A binder for this site on a MazF family toxin-antitoxin protein from Limosilactobacillus faces a mixed chemical problem. A loop bearing tryptophan and leucine lies beside β-strands in which hydrophobic and basic residues are interspersed, so one surface must cover nonpolar side chains while accommodating charges and backbone polar groups.

Target sequence: MRTNQIYTAYVSWGLDGKRRPVLIVEDKNKNVFCYRITSKYKNKSERIKKNYFPLMDWKIEGLDKQSYIDVGDIIKLSKEHVSFRLVGELSIRDIEALVEFIRNRYEI

Starting nanobody (VHH): EVQLVESGGRLVRTGGSLRLSCAASGFTVPPEESGWFRQAPGKEREVVAAIDSKDGRTWHADSVKGRFTISRDNAKNTVYLQMNSLKPEDTAVYYCAAYAKNPARGYYYEYWGQGTQVTVSS

The predicted pose of the binder on its target:
């Protein structure tokens, strides 16, 4: 798996049993570090929303609706136990905007 | 050291019942969510049931609704899967999993047990 690819994974962090999209940060040894991708933005507090990067090119990136990268927490997933399915990768302009988004969080 | 240890898997007859246990140890911060997964030979691992550690809300896959019940005993730090009306299609290795935040690193870690075999005979 490569950085900035988008996969779906069958994981236990939702009470609906669905595969969830994740953005690959690092594929390292037996584990993958990723950010969650979600379409559930409107009902979050403004403090939580500060961590949500809005994708500009979500359609060509393999997502079916407006989606956000939650950069507030990194998730470590086991490659042995978790099944990953590739759905796309970030566009160049979303990569550049994401880098700027993350950098600006640490300056404020 | 964090460990999840499943127990209770065995051979049972169609229509039978079985209770699986997942004992957790070594967590410094309680898991936010726990769940049961299963994997039959030649099939993809699937989530069977999940439970939220804060409010106790549960979810069950449609294939097991009304037959399986996830529960948690907070005093024993143990998650259960009660399986009733078992069918041959329920034959699989059953795994428990938990998500917990590491407060020192700010990362979520996903922990898995070793799995326990459930076999349902005709």
């Amino acid at each position: 798996m490569r950085t900035n690819q988008i996969y779906t994974a069958y994981v236990s962090w939702g009470l609906d049993g669905k595969r969830r999209p994740v953005l690959i940060v690092e594929d390292k040894n037996k584990n993958v570090f990723c950010y969650r991708i979600t379409s559930k933005y409107k009902n979050k507090s403004e403090r939580i929303k500060k961590n949500y990067f809005p994708l500009m090119d979500w359609k060509i990136e393999g997502l079916d609706k407006q989606s956000y990268i939650d950069v507030g927490d990194i998730i470590k997933l086991s490659k042995e136990h978790v099944s990953f399915r590739l759905v796309g990768e970030l566009s160049i302009r979303d990569i550049e905007a994401l880098v700027e988004f993350i950098r600006n969080r640490y300056e404020i | 050291e964090v460990q999840l240890v499943e127990s209770g898997g065995r051979l049972v007859r169609t229509g039978g019942s079985l209770r699986l246990s997942c004992a957790a140890s070594g967590f410094t911060v309680p898991p936010e969510e726990s769940g049961w997964f299963r994997q039959a030979p030649g099939k993809e691992r699937e989530v069977v049931a999940a439970i939220d550690s804060k409010d106790g809300r549960t979810w069950h896959a449609d294939s097991v609704k009304g037959r399986f019940t996830i529960s948690r005993d907070n005093a024993k730090n143990t998650v259960y899967l009660q399986m009733n009306s078992l069918k041959p299609e329920d034959t699989a290795v059953y795994y428990c999993a938990a998500y917990a935040k590491n407060p020192a690193r700010g990362y979520y870690y996903e922990y898995w047990g070793q799995g326990t075999q459930v076999t349902v005979s005709s």

Residues are numbered sequentially along each chain, not by an antibody scheme. All structures and outcomes here come from computational prediction, with nothing measured in an assay. Each variant is made from and compared with the template, the best design up to that point, and all mutations are in the binder.

## Variant 1: W59F+Y99I

W59 in CDR2 covers target L15, D16 and G17 and hydrogen-bonds to the D16 backbone, while Y99 in CDR3 rests on target V11 and W13. With W59F+Y99I, computed binding goes down sharply. No reliable pose emerges, so contacts cannot explain the loss, although phenylalanine lacks tryptophan's ring hydrogen-bond donor.

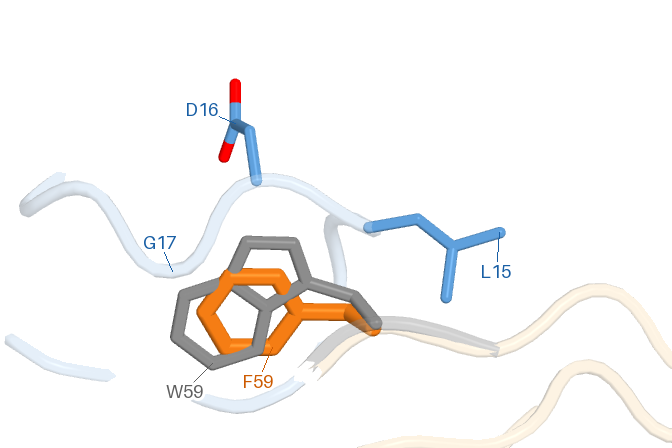
W59F laid onto the template's pose near target L15, D16 and G17, with the old side chain gray, the new one orange and target residues blue. Dashes in these pictures mark polar contacts in a single prediction; a bond that most other predictions lack is treated as absent in the text.

## Variant 2: Y99Q+E110L

Y99Q+E110L replaces the same tyrosine and CDR3's E110, which touches target L77 and shares a backbone hydrogen bond with target K76. Predicted affinity is about the same. Q99 keeps W13 and L110 keeps L77, while the V11 contact and backbone bond disappear, suggesting that neither is essential here.

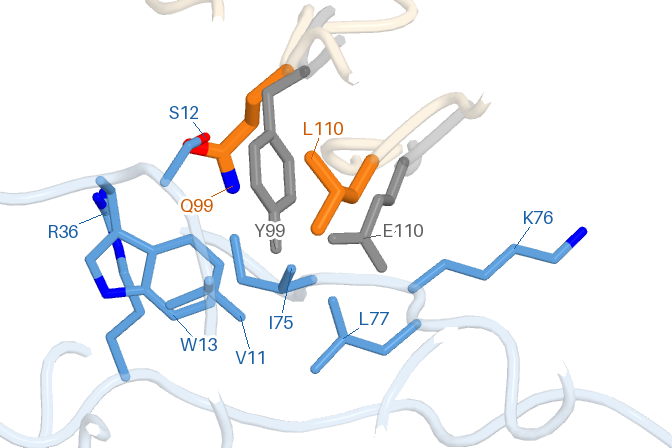
Y99Q+E110L with target V11, W13, K76 and L77.

## Variant 3: Y99L+Y109E

Y99L+Y109E removes two CDR3 tyrosines, the first on target V11 and W13, the second on target K76. The modelled interaction gets stronger, and this becomes the template. L99 retains W13, and E109 adds a salt bridge while still lying against K76. The charge pair is a plausible cause, though neither mutation is tested alone.

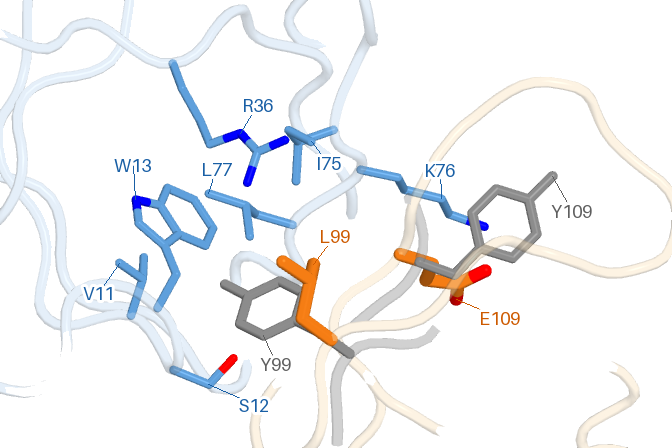
Y99L+Y109E with target V11, W13 and K76.

## Variant 4: Y108K

Y108K alters a CDR3 residue that lies on target D73 and I75 and forms backbone hydrogen bonds with target I74 and K76. Computed binding goes up, and the mutation is carried forward. Lysine preserves these contacts and adds a salt bridge to D73, which probably outweighs repulsion from nearby target R36. Binder L99 also reaches I75, while some framework packing is lost.

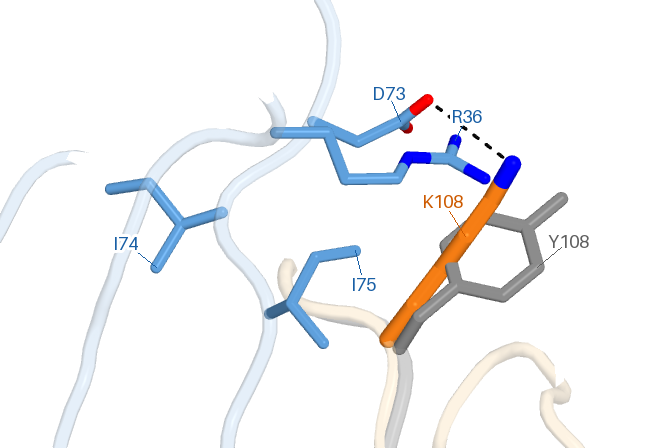
Y108K among target R36, D73, I74 and I75.

## Variant 5: W59N+K108R

W59N+K108R changes the tryptophan over target L15, D16 and G17 and the lysine paired with target D73. Predicted affinity is lower. R108 reproduces the lysine's contacts, whereas N59 gains a hydrogen bond to the L15 backbone but leaves G17. Reduced loop coverage may be responsible, though a salt bridge from binder E32 to target R36 also disappears.

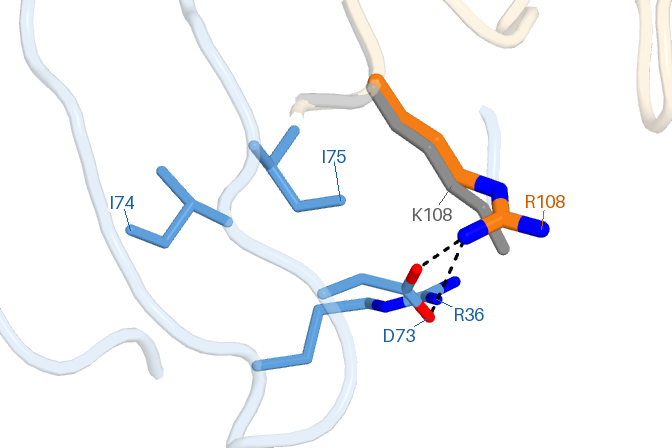
K108R among target R36, D73, I74 and I75.

## Variant 6: R57M

R57M replaces a CDR2 arginine that only grazes target L15. The modelled interaction gets weaker. Methionine finds no lasting contact, and so small a change at the interface does not readily explain the result.

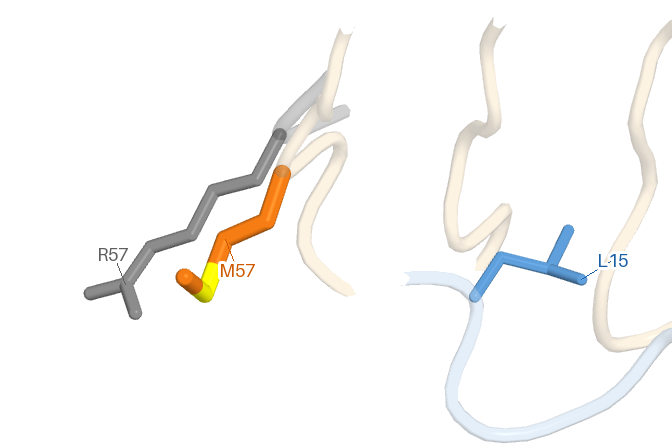
R57M with target L15.

## Variant 7: L99I+E110F

Before L99I+E110F, L99 touches target W13 and I75. E110 now contacts target V11, S12 and L77 and hydrogen-bonds to S12 and the target K76 backbone. Computed binding goes down. I99 merely brushes W13, and F110 meets V11, W13 and L77 without those hydrogen bonds. Poorer packing by the β-branched isoleucine and the lost polar contacts could both contribute.

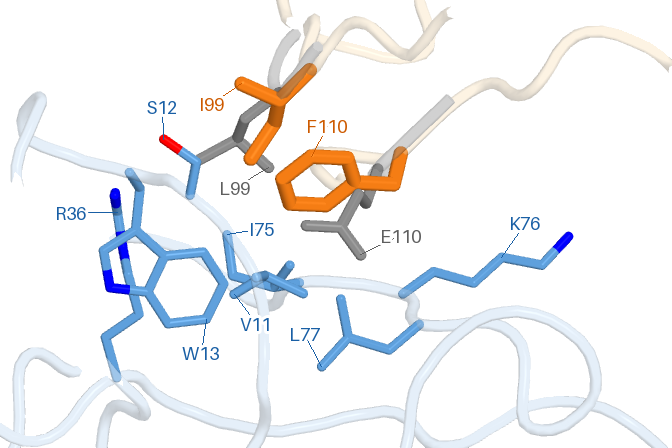
L99I+E110F with target V11, S12, W13, I75 and L77.

## Variant 8: E33S+D52R

E33 in CDR1 touches target W13 and hydrogen-bonds to the target G14 backbone, while D52 in CDR2 hardly reaches target L15. With E33S+D52R, predicted affinity is much higher, giving a new template. S33 fits against target S12 and W13, hydrogen-bonding to S12 and the W13 backbone, and R52 lies on L15. Binder F37 and W112 also gain packing. A closer fit to the loop seems likely, and removing two negative charges near target D16 may help, but the mutations' shares cannot be separated.

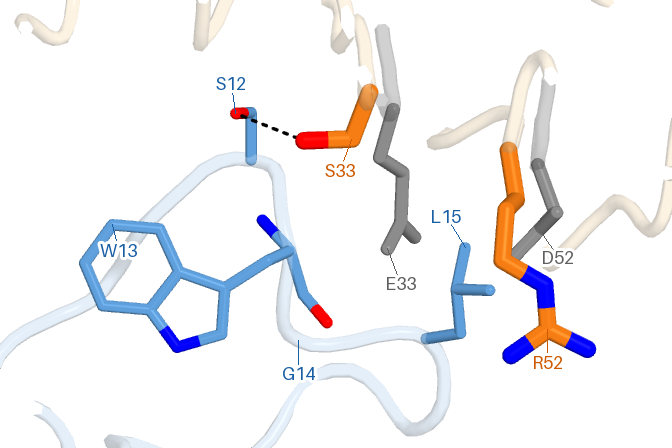
E33S+D52R along target S12, W13, G14 and L15.

## Variant 9: A50V+W59Y

A50V+W59Y enlarges a CDR2 alanine that skims target S12 and L15 and exchanges the ring over target L15, D16 and G17. Computed binding is essentially unchanged, and the template stays. V50 reaches L15 and Y59 covers the same residues as tryptophan, but binder S33 loses its bond to S12. Gains and losses may cancel.

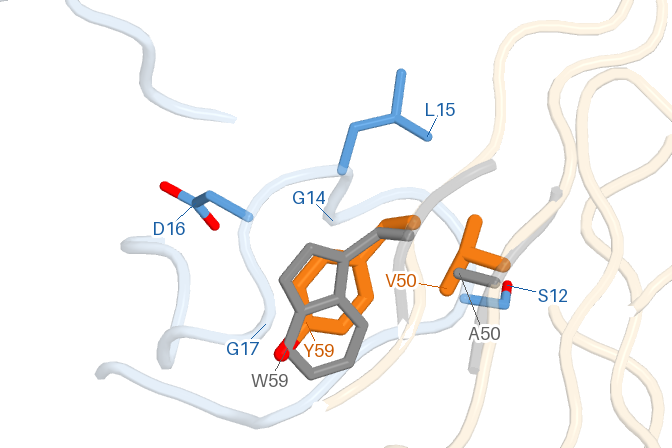
A50V+W59Y with target S12, L15, D16 and G17.

## Variant 10: S33R+Y107E

S33R+Y107E replaces the serine bonded to target S12 and W13 and a CDR3 tyrosine resting on target F33, I74 and K76. The modelled interaction gets much weaker. The binder adopts a different pose, with R33 at target W13 and D16, and E107 at target T38 and K44. The new salt bridges to D16 and K44 apparently cannot replace the original fit.

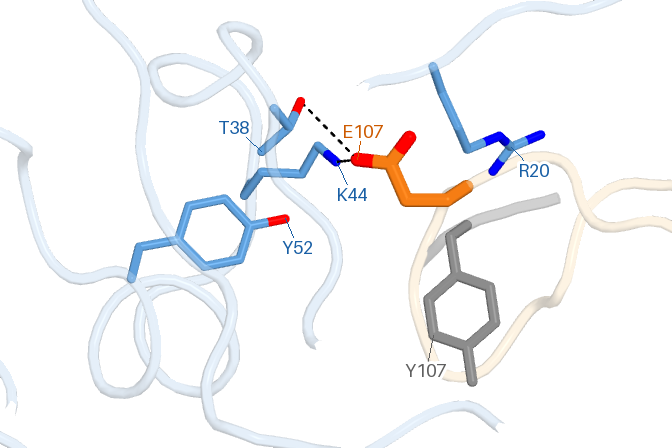
Y107E near target T38 and K44, with the template laid onto the variant's pose.

## Variant 11: E110M

E110M removes the glutamate that hydrogen-bonds to target S12 and touches target V11 and L77. Predicted affinity holds about level, and the mutation is not kept. Methionine loses the S12 hydrogen bonds but retains the packing and the backbone bond to target K76, and adds target W13. Nonpolar contact appears to compensate.

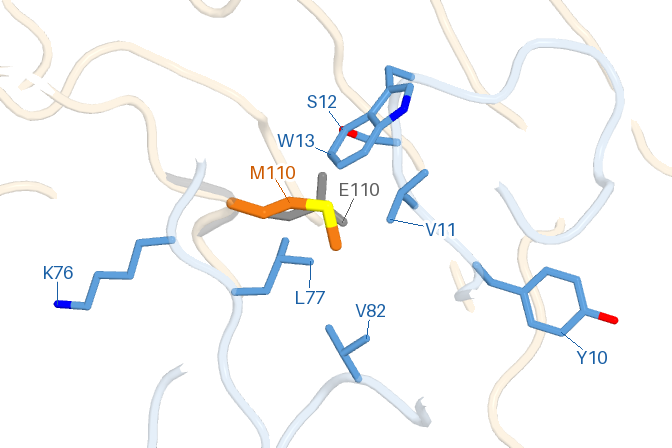
E110M with target V11, S12, W13, K76 and L77.

## Variant 12: L99Y+E110D

L99Y+E110D restores tyrosine where leucine meets target W13 and I75, and shortens the glutamate that reaches target V11 and S12. Computed binding goes down steeply. Y99 keeps leucine's partners, but D110 leaves V11 and S12 and bonds to the target S78 backbone. Binder E32 also loses target R36. Aspartate may be too short, and tyrosine may displace its neighbours.

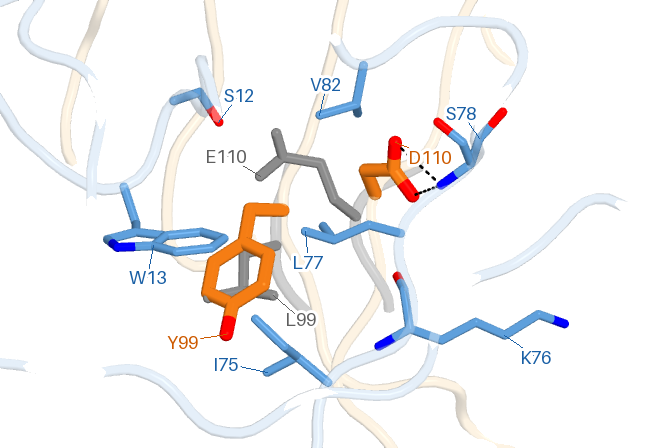
L99Y+E110D with target S12, W13, I75 and S78.

## Variant 13: S33Y+E109Y

S33Y+E109Y puts tyrosines in place of the serine against target S12 and W13 and the glutamate paired with target K76. Predicted affinity is far lower. The complex is too uncertain to assign contacts, though crowding at the loop and removal of the salt bridge are reasonable suspects.

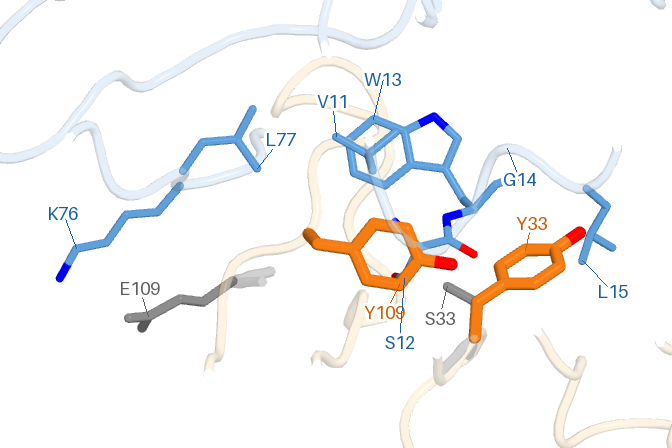
S33Y+E109Y laid onto the template's pose near target S12, W13 and K76.

## Variant 14: E32D+R52F

E32 in CDR1 forms a salt bridge with target R36, and R52 lies on target L15. With E32D+R52F, the modelled interaction gets weaker. F52 keeps L15 and adds target W13, but D32 has no stable partner, suggesting that the shorter acid cannot span the gap to R36.

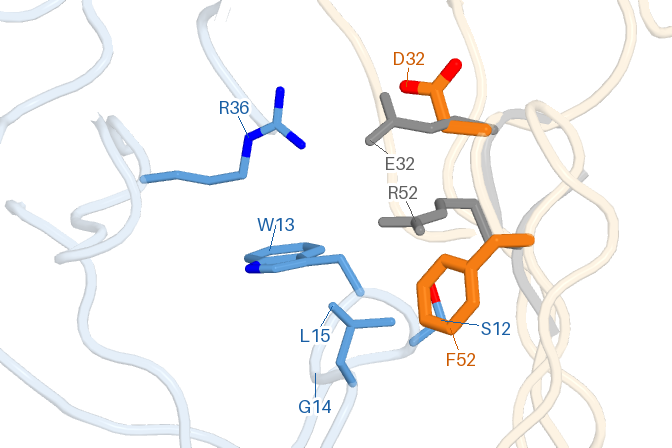
E32D+R52F with target W13, L15 and R36.

## Variant 15: R57S+L99Y

R57S+L99Y changes an arginine now resting on target L15 and the leucine on target W13 and I75. Computed binding goes down a long way. S57 scarcely reaches L15. Y99 keeps its partners, but binder E32 loses target R36 and binder S33 loosens from the loop. Similar losses in variant 12 suggest that tyrosine disturbs CDR1, although neither variant isolates it.

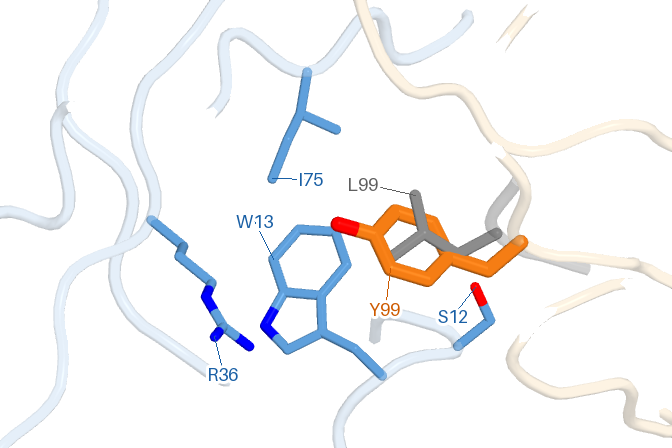
L99Y with target S12, W13, R36 and I75.

## Variant 16: E32F+S33I

E32F+S33I makes two CDR1 residues hydrophobic, one paired with target R36 and the other bonded to target S12 and W13. Predicted affinity is much lower. F32 makes no persistent contact, and I33 touches S12 and W13 without hydrogen bonds. Packing alone seems a poor substitute for these polar interactions.

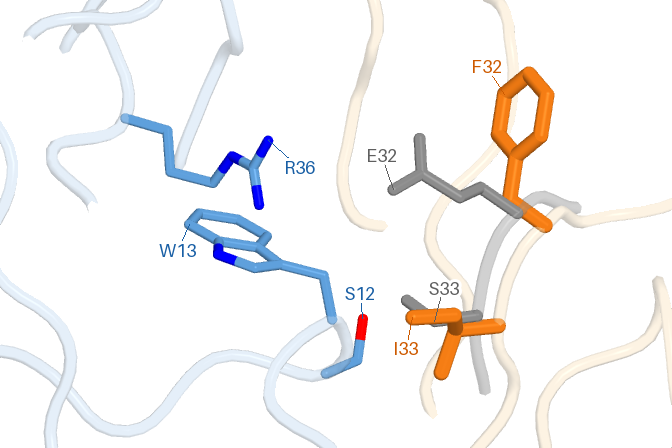
E32F+S33I with target S12, W13 and R36.

## Variant 17: G35Y

G35Y adds a large side chain at a CDR1 glycine in marginal contact with target S12. The modelled interaction gets weaker. Y35 meets target V11, S12 and W13 and hydrogen-bonds to the loop backbone, yet binder S33, F37 and W112 each lose packing. The ring probably makes its contacts at the expense of the surrounding fit.

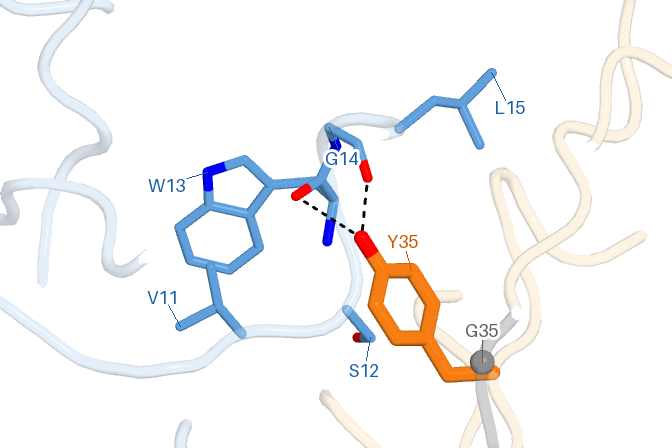
G35Y with target V11, S12, W13 and G14.

## Variant 18: S34I+E110D

S34I+E110D alters a CDR1 serine that just reaches target S12 and the glutamate bonded to that same residue. Computed binding goes down. I34 has no steady partner, and D110 again abandons target V11 and S12 for S78. Binder F37 shifts from V11 and S12 to target W13. The repeated pattern suggests that aspartate lacks the necessary reach.

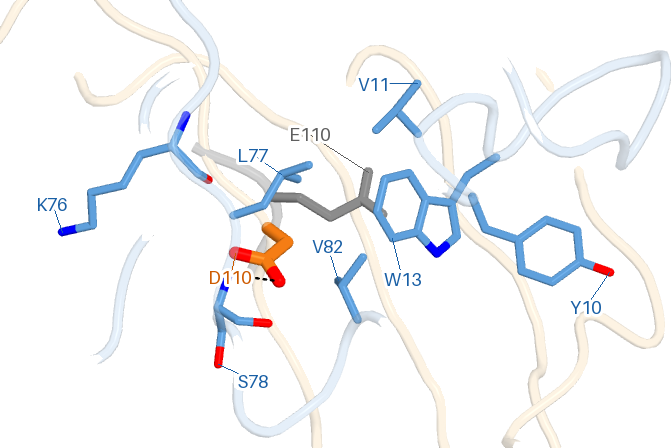
E110D with target V11, K76, L77 and S78.

## Variant 19: K108I+E110W

K108I+E110W replaces the lysine paired with target D73 and the glutamate contacting target V11, S12, K76 and L77. Predicted affinity is far lower. I108 keeps the packing and backbone bonds but cannot form the salt bridge, and W110 touches only target W13. Binder K101 takes over D73, apparently without making up for these losses.

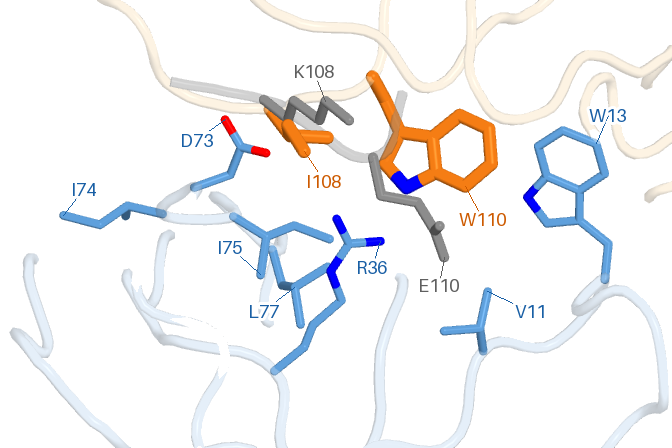
K108I+E110W with target W13, D73, I75 and L77.

## The best design and what the predictions favor

The best design carries E33S+D52R+Y99L+Y108K+Y109E, from variants 3, 4 and 8. Its predicted affinity is much higher than that of the start, and its interface is modelled with confidence.

Final sequence: EVQLVESGGRLVRTGGSLRLSCAASGFTVPPESSGWFRQAPGKEREVVAAIRSKDGRTWHADSVKGRFTISRDNAKNTVYLQMNSLKPEDTAVYYCAALAKNPARGYKEEYWGQGTQVTVSS

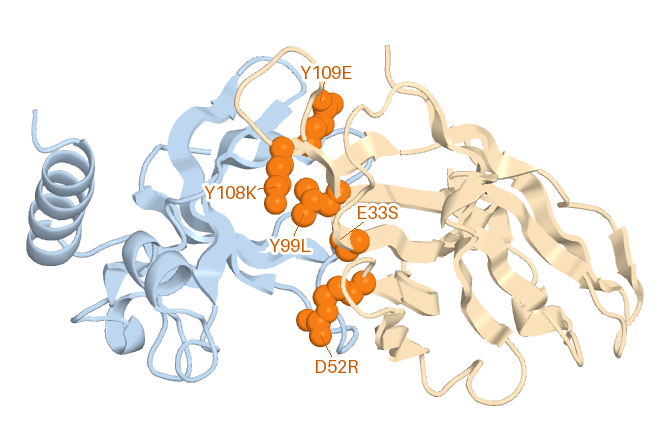
The whole final complex, with the target pale blue, the binder pale orange and side chains that differ from the start as orange spheres.

Along the target's D73 to L77 segment, the predictions favor a CDR3 that pairs backbone to backbone and matches the local charges, with K108 at target D73 and E109 at target K76. Only Y108K shows its benefit as a single mutation. Binder Y107 and L99 supply nonpolar packing. Position 110 suits a long, flexible side chain that reaches target V11 and S12, with glutamate and methionine about equal; leucine is also tolerated alongside Y99Q in the starting design.

At the target's V11 to G17 loop, the predictions favor a small hydrogen-bonding residue at binder position 33, glycine at 35, arginines at 52 and 57 against target L15, and tryptophan or perhaps tyrosine at 59. Binder E32 adds a salt bridge to target R36. The framework, untested by mutation, contributes F37 on target Y10 to S12, E44 paired with target R19 and R85, and R45 and W112 at target H81.

The predictions disfavor bulk at binder positions 33 and 35, a return to tyrosine at 99, shortened acids at 32 and 110, and aromatic rings at 110, though most of this evidence comes from paired mutations. Added contacts are best avoided when they displace the hydrogen bonds, salt bridges and packing already in place.